Design review of a minibinder against head decoration protein

Target, head decoration protein: MAYLNPRVLDLGLNVLVTETTRLHYCSDEPTTYAQAVSLSLGSKASPTIGAPVDRTPSGRKVTVAAVANGAATGAGSITHYALVDATNSRLLATRETAAAKAVATGDTITSAAFDVGIPGAGGA

Starting minibinder, 63 residues: QSPEEMRRMLKVTKKAAKKFGVKPTGSVSENLLLIFEAFDKDPGSKRNIAIMIEFRQGIRKAI

Modelled complex:
Amino acid sequence: MAYLNPRVLDLGLNVLVTETTRLHYCSDEPTTYAQAVSLSLGSKASPTIGAPVDRTPSGRKVTVAAVANGAATGAGSITHYALVDATNSRLLATRETAAAKAVATGDTITSAAFDVGIPGAGGA
Amino acid sequence: QSPEEMRRMLKVTKKAAKKFGVKPTGSVSENLLLIFEAFDKDPGSKRNIAIMIEFRQGIRKAI
């Protein structure tokens, strides 16, 4: 049995809340900031990210709010979200979409809310 | 990022910044910020989208 105070998790998650400047809709999972840009089929500036809350079954999470007006700058299949800090050229988080979404250049991109979590000390 | 990759990225980001009508800098990071700020002024613009397509392809080749 191990313990992590919520504060330890929340300080990490608050990086997402305070530093994210853009959400990218990527055709594959980026592992660097440059890849998040090059794989991006569209994006949304200044996505809304809520404060950390309890995650089920353990840990803490933040929620990226639904987006109604992302802008497609490429055509392809969106498979991953990427949260970036463009000010410091830093990829902050990625997450696979629930389903692949086809887009065409010039489309308005909508996306459902999604969570980014850090599990508790037990790993679940 | 190797020094060669950073040099190629600098060239690509200067080109895109120039196409958006913003003064390019000697910093990849600053140019990237300027590029997205310029795009955000009219994200539905066909011209702005075309610049972003070319820019994204250039970054893909540089890395």
């Amino acid at each position: 049995m191990a313990y992590l105070n919520p504060r330890v998790l929340d300080l990490g998650l608050n990086v997402l809340v305070t530093e994210t400047t853009r959400l990218h809709y990527c055709s594959d999972e980026p592992t660097t900031y440059a890849q998040a840009v090059s794989l991006s089929l569209g994006s949304k500036a200044s996505p809304t990210i809520g404060a950390p809350v309890d995650r089920t079954p353990s840990g803490r999470k933040v929620t990226v709010a639904a987006v109604a007006n992302g802008a497609a700058t490429g055509a392809g299949s969106i498979t991953h979200y990427a949260l970036v800090d463009a000010t410091n050229s830093r990829l902050l988080a990625t997450r696979e979409t629930a389903a692949a979404k086809a887009v065409a250049t010039g489309d308005t991109i909508t996306s459902a809310a999604f969570d980014v979590g850090i599990p508790g000390a037990g790993g679940a | 990022q190797s020094p060669e990759e950073m040099r190629r990225m600098l060239k690509v980001t200067k080109k895109a910044a120039k196409k958006f009508g913003v003064k390019p800098t000697g910093s990849v990071s600053e140019n990237l910020l300027l590029i997205f700020e310029a795009f955000d002024k009219d994200p539905g613009s066909k011209r702005n989208i075309a610049i972003m397509i070319e820019f994204r392809q250039g970054i893909r080749k540089a890395i």

The site spans a helical stretch of the target (Y33 to L39), strand residues including R22, H24, A71 and S89, and loops carrying T73, A86 and T105. The binder meets it mainly through helices 2 and 3. All structures and outcomes here come from computation, not experiment. Each step makes one or more swaps in the template, meaning the best design so far.

Step 1. S29->T changes a helix 2 serine that hydrogen-bonds to target S89. Incorporating it is predicted to reduce affinity. No reliable bound arrangement emerges; threonine keeps the hydroxyl, so its added methyl branch may be what fits poorly.

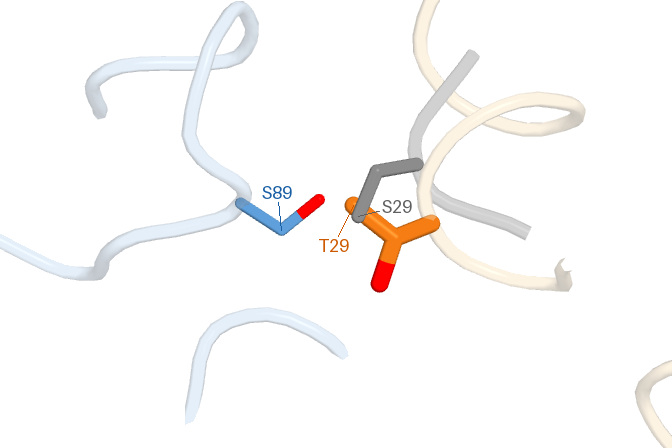
S29->T beside target S89, with the old side chain gray, the new one orange and target residues blue. Here and below, any dashes link polar atoms that lie close in one sampled model; the text follows the consensus of the predictions, so the two can differ.

Step 2. D40->W replaces the helix 2 aspartate that forms a salt bridge with target R22. In this model, the swap appears to leave the binder worse at binding. Its placement becomes uncertain, plausibly because a bulky, neutral indole cannot supply the charge pairing.

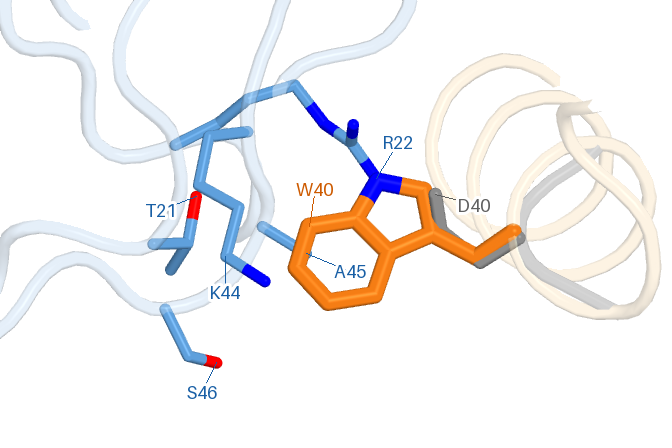
D40->W laid onto the template's pose, near target T21, R22 and A45.

Step 3. F36->Y alters a helix 2 ring lying against target R22, H24 and V37, while I49->N alters a helix 3 contact with target T73 and T105. Predicted affinity after both swaps: reduced. The complex is not modelled convincingly. Each swap adds polarity at a packing contact, and either could be responsible.

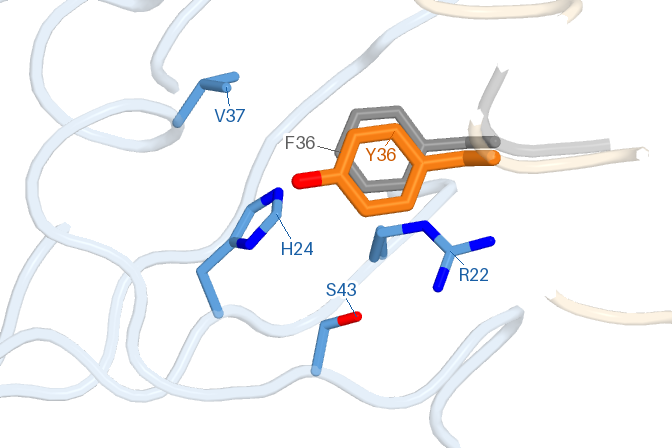
F36->Y among target R22, H24, V37 and S43.

Step 4. D40->K reverses the charge that pairs with target R22. Relative to the template, this variant is predicted to bind worse. It finds no dependable position, consistent with repulsion between lysine and arginine.

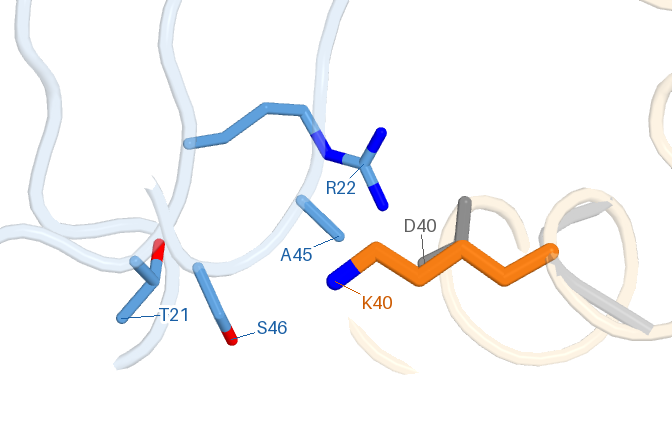
D40->K laid onto the template's pose, near target T21, R22, A45 and S46.

Step 5. G44->F puts an aromatic ring on a binder loop residue with no stable target contact. Incorporating it is predicted to boost affinity greatly. F44 rests on target A71 and T108, while binder F39 gives up A71. The ring likely buries surface that glycine cannot reach. This variant becomes the template.

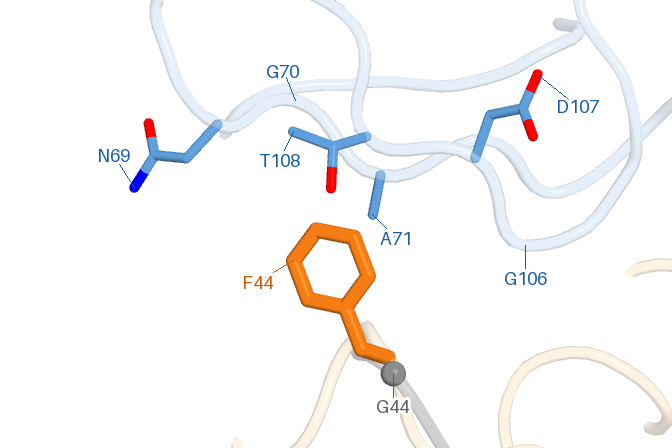
G44->F near target G70, A71, D107 and T108.

Step 6. F44->K removes that ring from target A71 and T108. Alongside it, R56->H replaces a helix 3 arginine that lies against target V37, S38 and S40 and hydrogen-bonds to the backbone of S40 and T73. In this model, the pair appears to leave the binder far worse at binding. No trustworthy complex results. Lost ring packing is a plausible cause, but this step cannot separate the swaps.

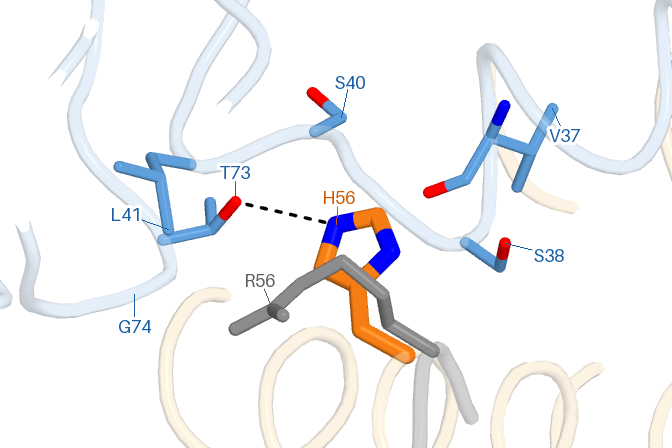
R56->H near target V37, S38, S40 and T73.

Step 7. D40->E lengthens the acidic partner of target R22 by a methylene. Predicted affinity after the swap: sharply reduced. Placement is unreliable even with the charge retained, which suggests that the salt bridge depends on aspartate's shorter reach.

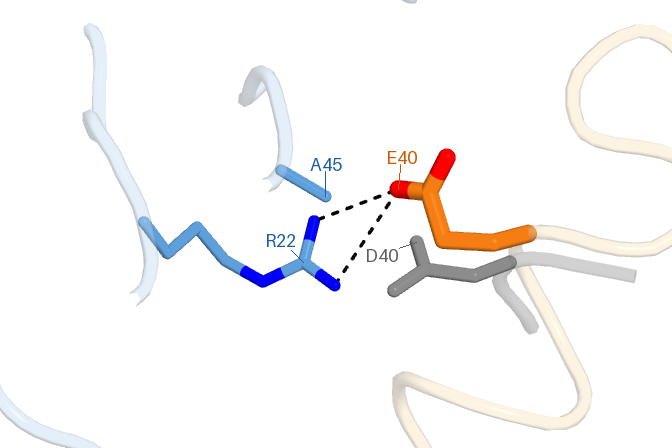
D40->E beside target R22 and A45.

Step 8. D40->Q neutralizes the partner of target R22, and I53->L reshapes a helix 3 residue that grazes target T73 and T105. Relative to the template, this variant is expected to bind far worse. The binding mode is unresolved. Losing the salt bridge would fit the other swaps at position 40, though L53 may contribute.

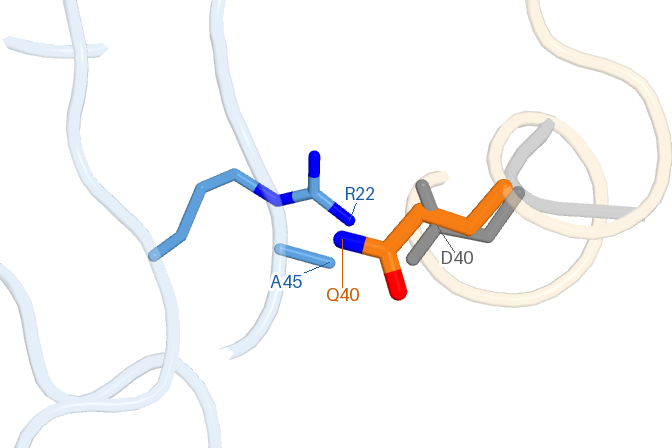
D40->Q laid onto the template's pose, beside target R22 and A45.

Step 9. F55->W enlarges a helix 3 ring that sits on target V37. Incorporating it is expected to reduce affinity greatly. W55 still meets V37, and binder F39 regains target A71, but binder L32, I49 and I63 lose their packing against target Y33, T73 and A34, respectively. The larger ring may shift how the whole binder sits.

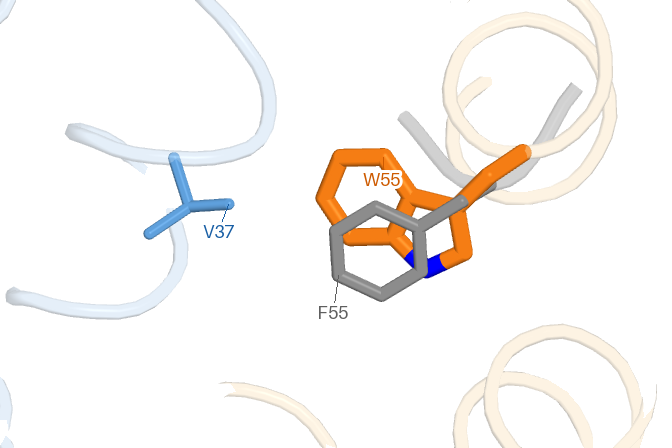
F55->W beside target V37.

Step 10. R56->P removes the arginine's packing around target S38 and its hydrogen bonds to the target backbone at S40 and T73. In this model, the swap appears to leave the binder far worse at binding. No credible complex forms, perhaps because proline distorts helix 3.

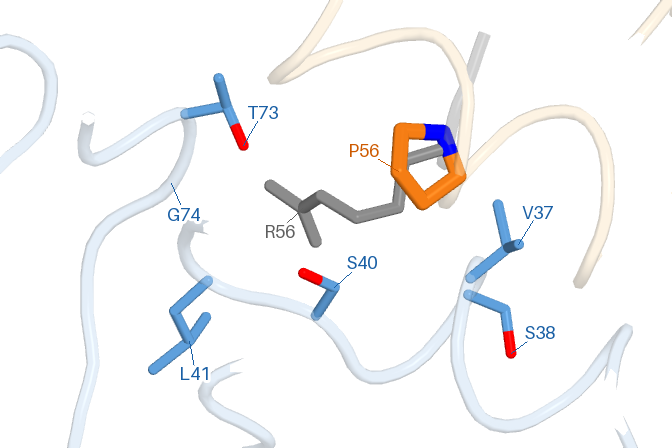
R56->P laid onto the template's pose, near target V37, S38, S40 and T73.

Step 11. L33->K puts a charge where helix 2 leans on target A86. Predicted affinity after the swap: essentially unchanged. K33 only brushes A86, so that contact seems to contribute little. The template keeps L33.

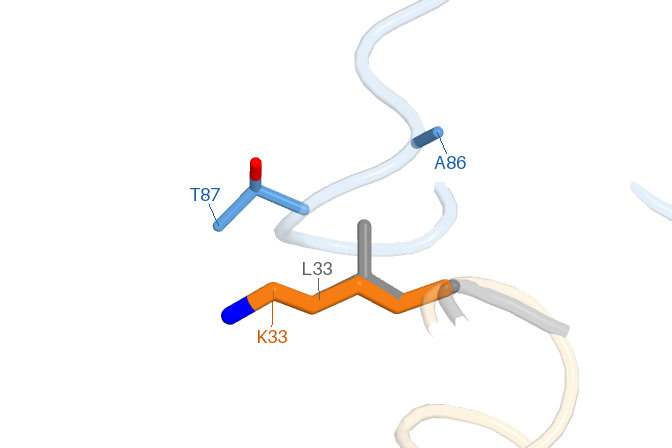
L33->K beside target A86 and T87.

Step 12. L32->I moves the branch point of a helix 2 side chain resting on target Y33. Relative to the template, this variant is predicted to bind better, and it is carried forward. I32 meets the same tyrosine, so the contacts alone do not explain the gain.

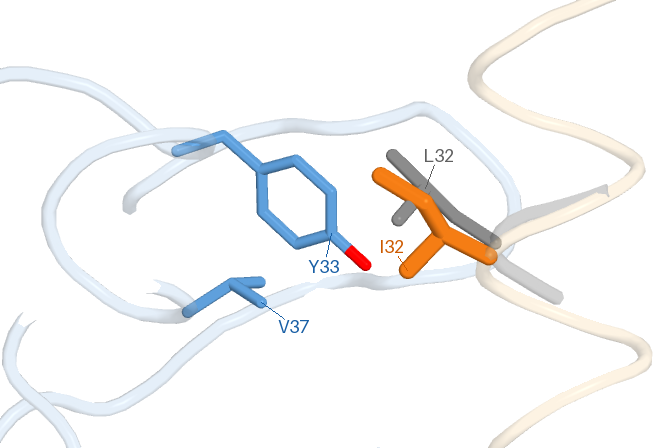
L32->I beside target Y33 and V37.

Step 13. S29->D changes a serine that now only grazes target S89, and I53->S shrinks a residue in slight contact with target T73 and T105. Incorporating both is predicted to boost affinity. D29 presses against S89 and hydrogen-bonds to it, and S53 bonds to the T73 backbone, although binder I49 loses its packing on T73. Either new polar contact could account for the gain. Both swaps enter the template.

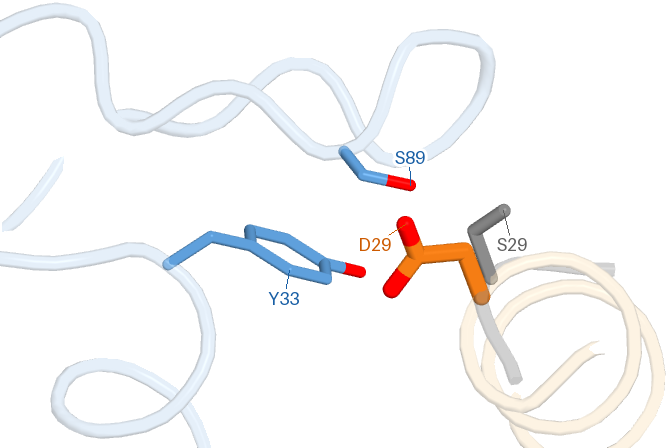
S29->D beside target Y33 and S89.

Step 14. I32->K introduces a charge at the contact with target Y33. In this model, the swap appears to leave the binder far worse at binding. The variant cannot be placed with confidence, suggesting that this spot needs a compact, nonpolar partner.

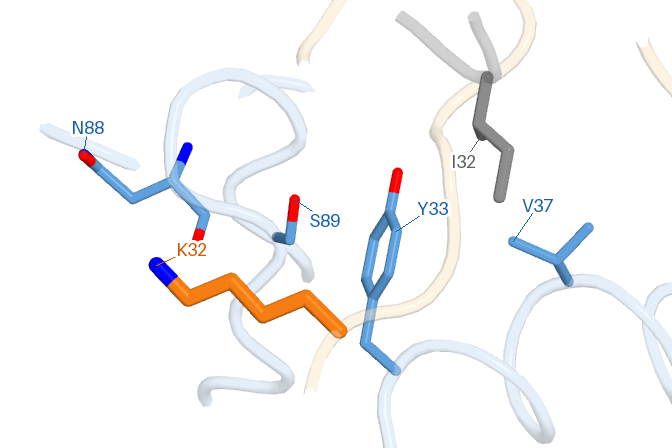
I32->K laid onto the template's pose, near target Y33, V37, N88 and S89.

Step 15. I49->N, now on its own, changes a residue that skims target A72, T73, T105 and G106. Predicted affinity after the swap: reduced. N49 keeps those light contacts, but binder L33 leaves target T87 and binder S53 loses its bond to target T73. Isoleucine may help to seat the binder despite making little direct contact.

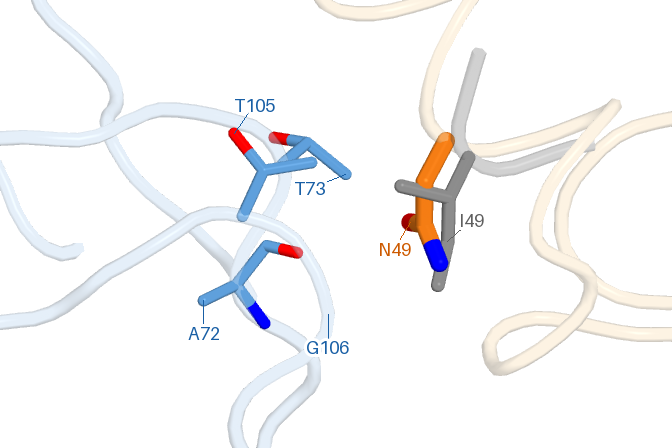
I49->N near target A72, T73, T105 and G106.

Step 16. R56->H, also alone, replaces an arginine that now lies on target S38 and bonds to its backbone. Relative to the template, this variant is expected to bind about the same, and R56 stays. H56 hydrogen-bonds to target T73 and the V37 backbone, and both it and binder I49 pack against T73, while binder F36 loses V37. The new contacts may offset the old. This points toward F44->K in step 6, although the template differs.

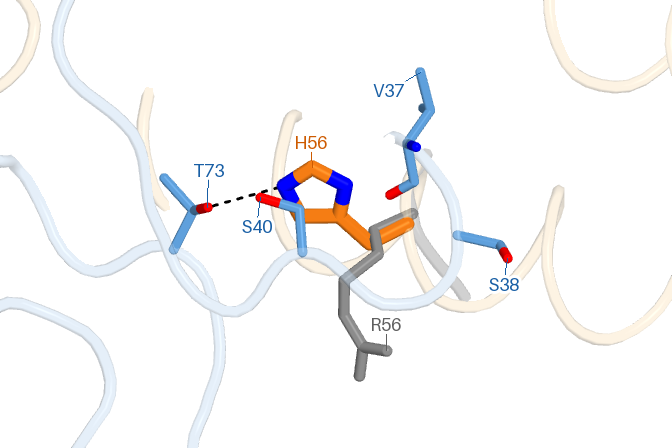
R56->H among target V37, S38, S40 and T73.

Step 17. F36->R replaces the ring against target R22, H24 and V37, and F44->V shrinks the residue covering target G70, A71 and T108. Incorporating both is predicted to reduce affinity greatly. No clear bound position remains. A positive charge near R22, lost aromatic packing, or both could explain this.

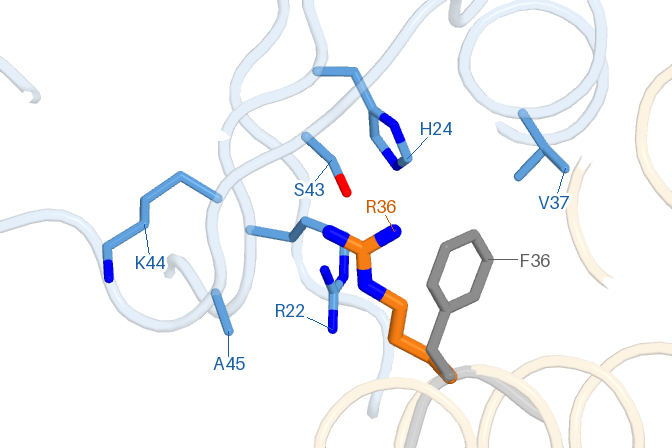
F36->R laid onto the template's pose, near target R22, H24, V37 and S43.

Step 18. S53->M removes a hydroxyl that bonds to the backbone of target T73. In this model, the swap appears to leave the binder no better or worse at binding. M53 reaches target T105 and binder I49 regains T73, so packing may substitute for the hydrogen bond. The template keeps S53.

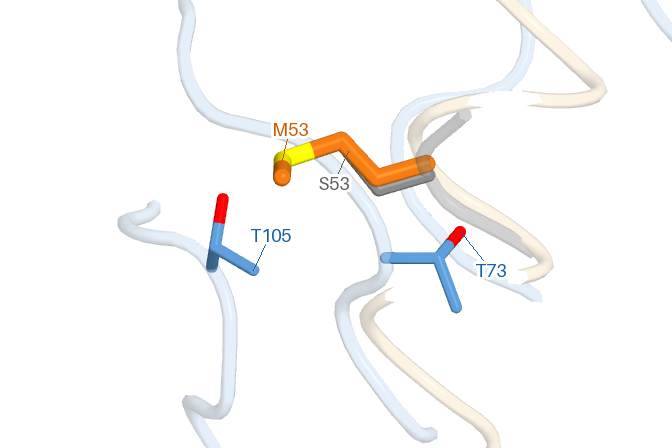
S53->M beside target T73 and T105.

Step 19. F39->T takes a helix 2 ring away from target T73, and R56->L removes the arginine bonded to the backbone of target S38. Predicted affinity after both swaps: reduced. T39 makes no lasting contact, L56 settles on target V37, and binder R60 takes over the S38 backbone bond. Binder L33 and F36 lose target T87 and V37, respectively. Reduced packing along helix 2 is a likely cause, but neither swap can be singled out.

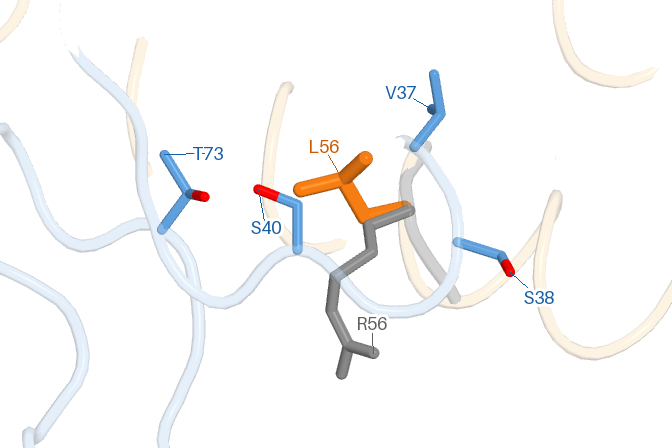
R56->L near target V37, S38, S40 and T73.

The best design overall is the template from step 13, which carries S29->D, L32->I, G44->F and I53->S. Its interface is modelled with confidence, and it is predicted to bind far better than the start.

Final sequence: QSPEEMRRMLKVTKKAAKKFGVKPTGSVDENILLIFEAFDKDPFSKRNIAIMSEFRQGIRKAI

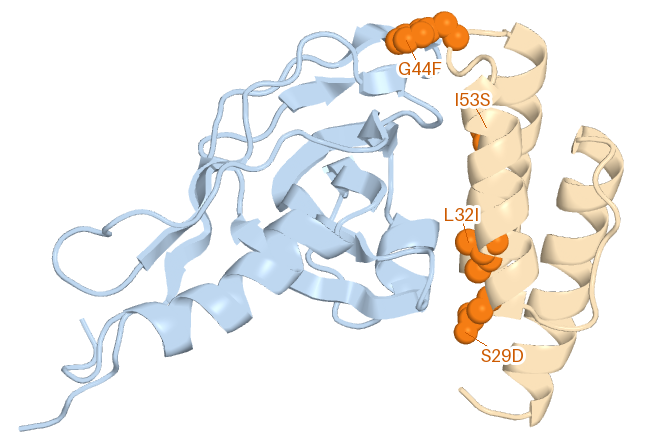
The whole final complex, with the target pale blue, the binder pale orange and side chains that differ from the start as orange spheres.

The predictions favor a binder with phenylalanine at loop position 44, covering target G70, A71 and T108; this gives the largest gain in the series. They also favor aspartate at 40 opposite target R22, where even glutamate fares badly, and a branched nonpolar residue at 32 against target Y33, with isoleucine ahead of leucine. Phenylalanine suits 55 better than tryptophan, and isoleucine suits 49 better than asparagine. Binder D29 and S53 are favored as a pair, though methionine serves about equally at 53. The binder's F36 and F39 rings seem worth keeping, on evidence from combined swaps only.

There is modelled room for lysine at 33 and histidine at 56. The predictions argue against threonine at 29, lysine at 32, proline at 56 and every tested replacement of D40.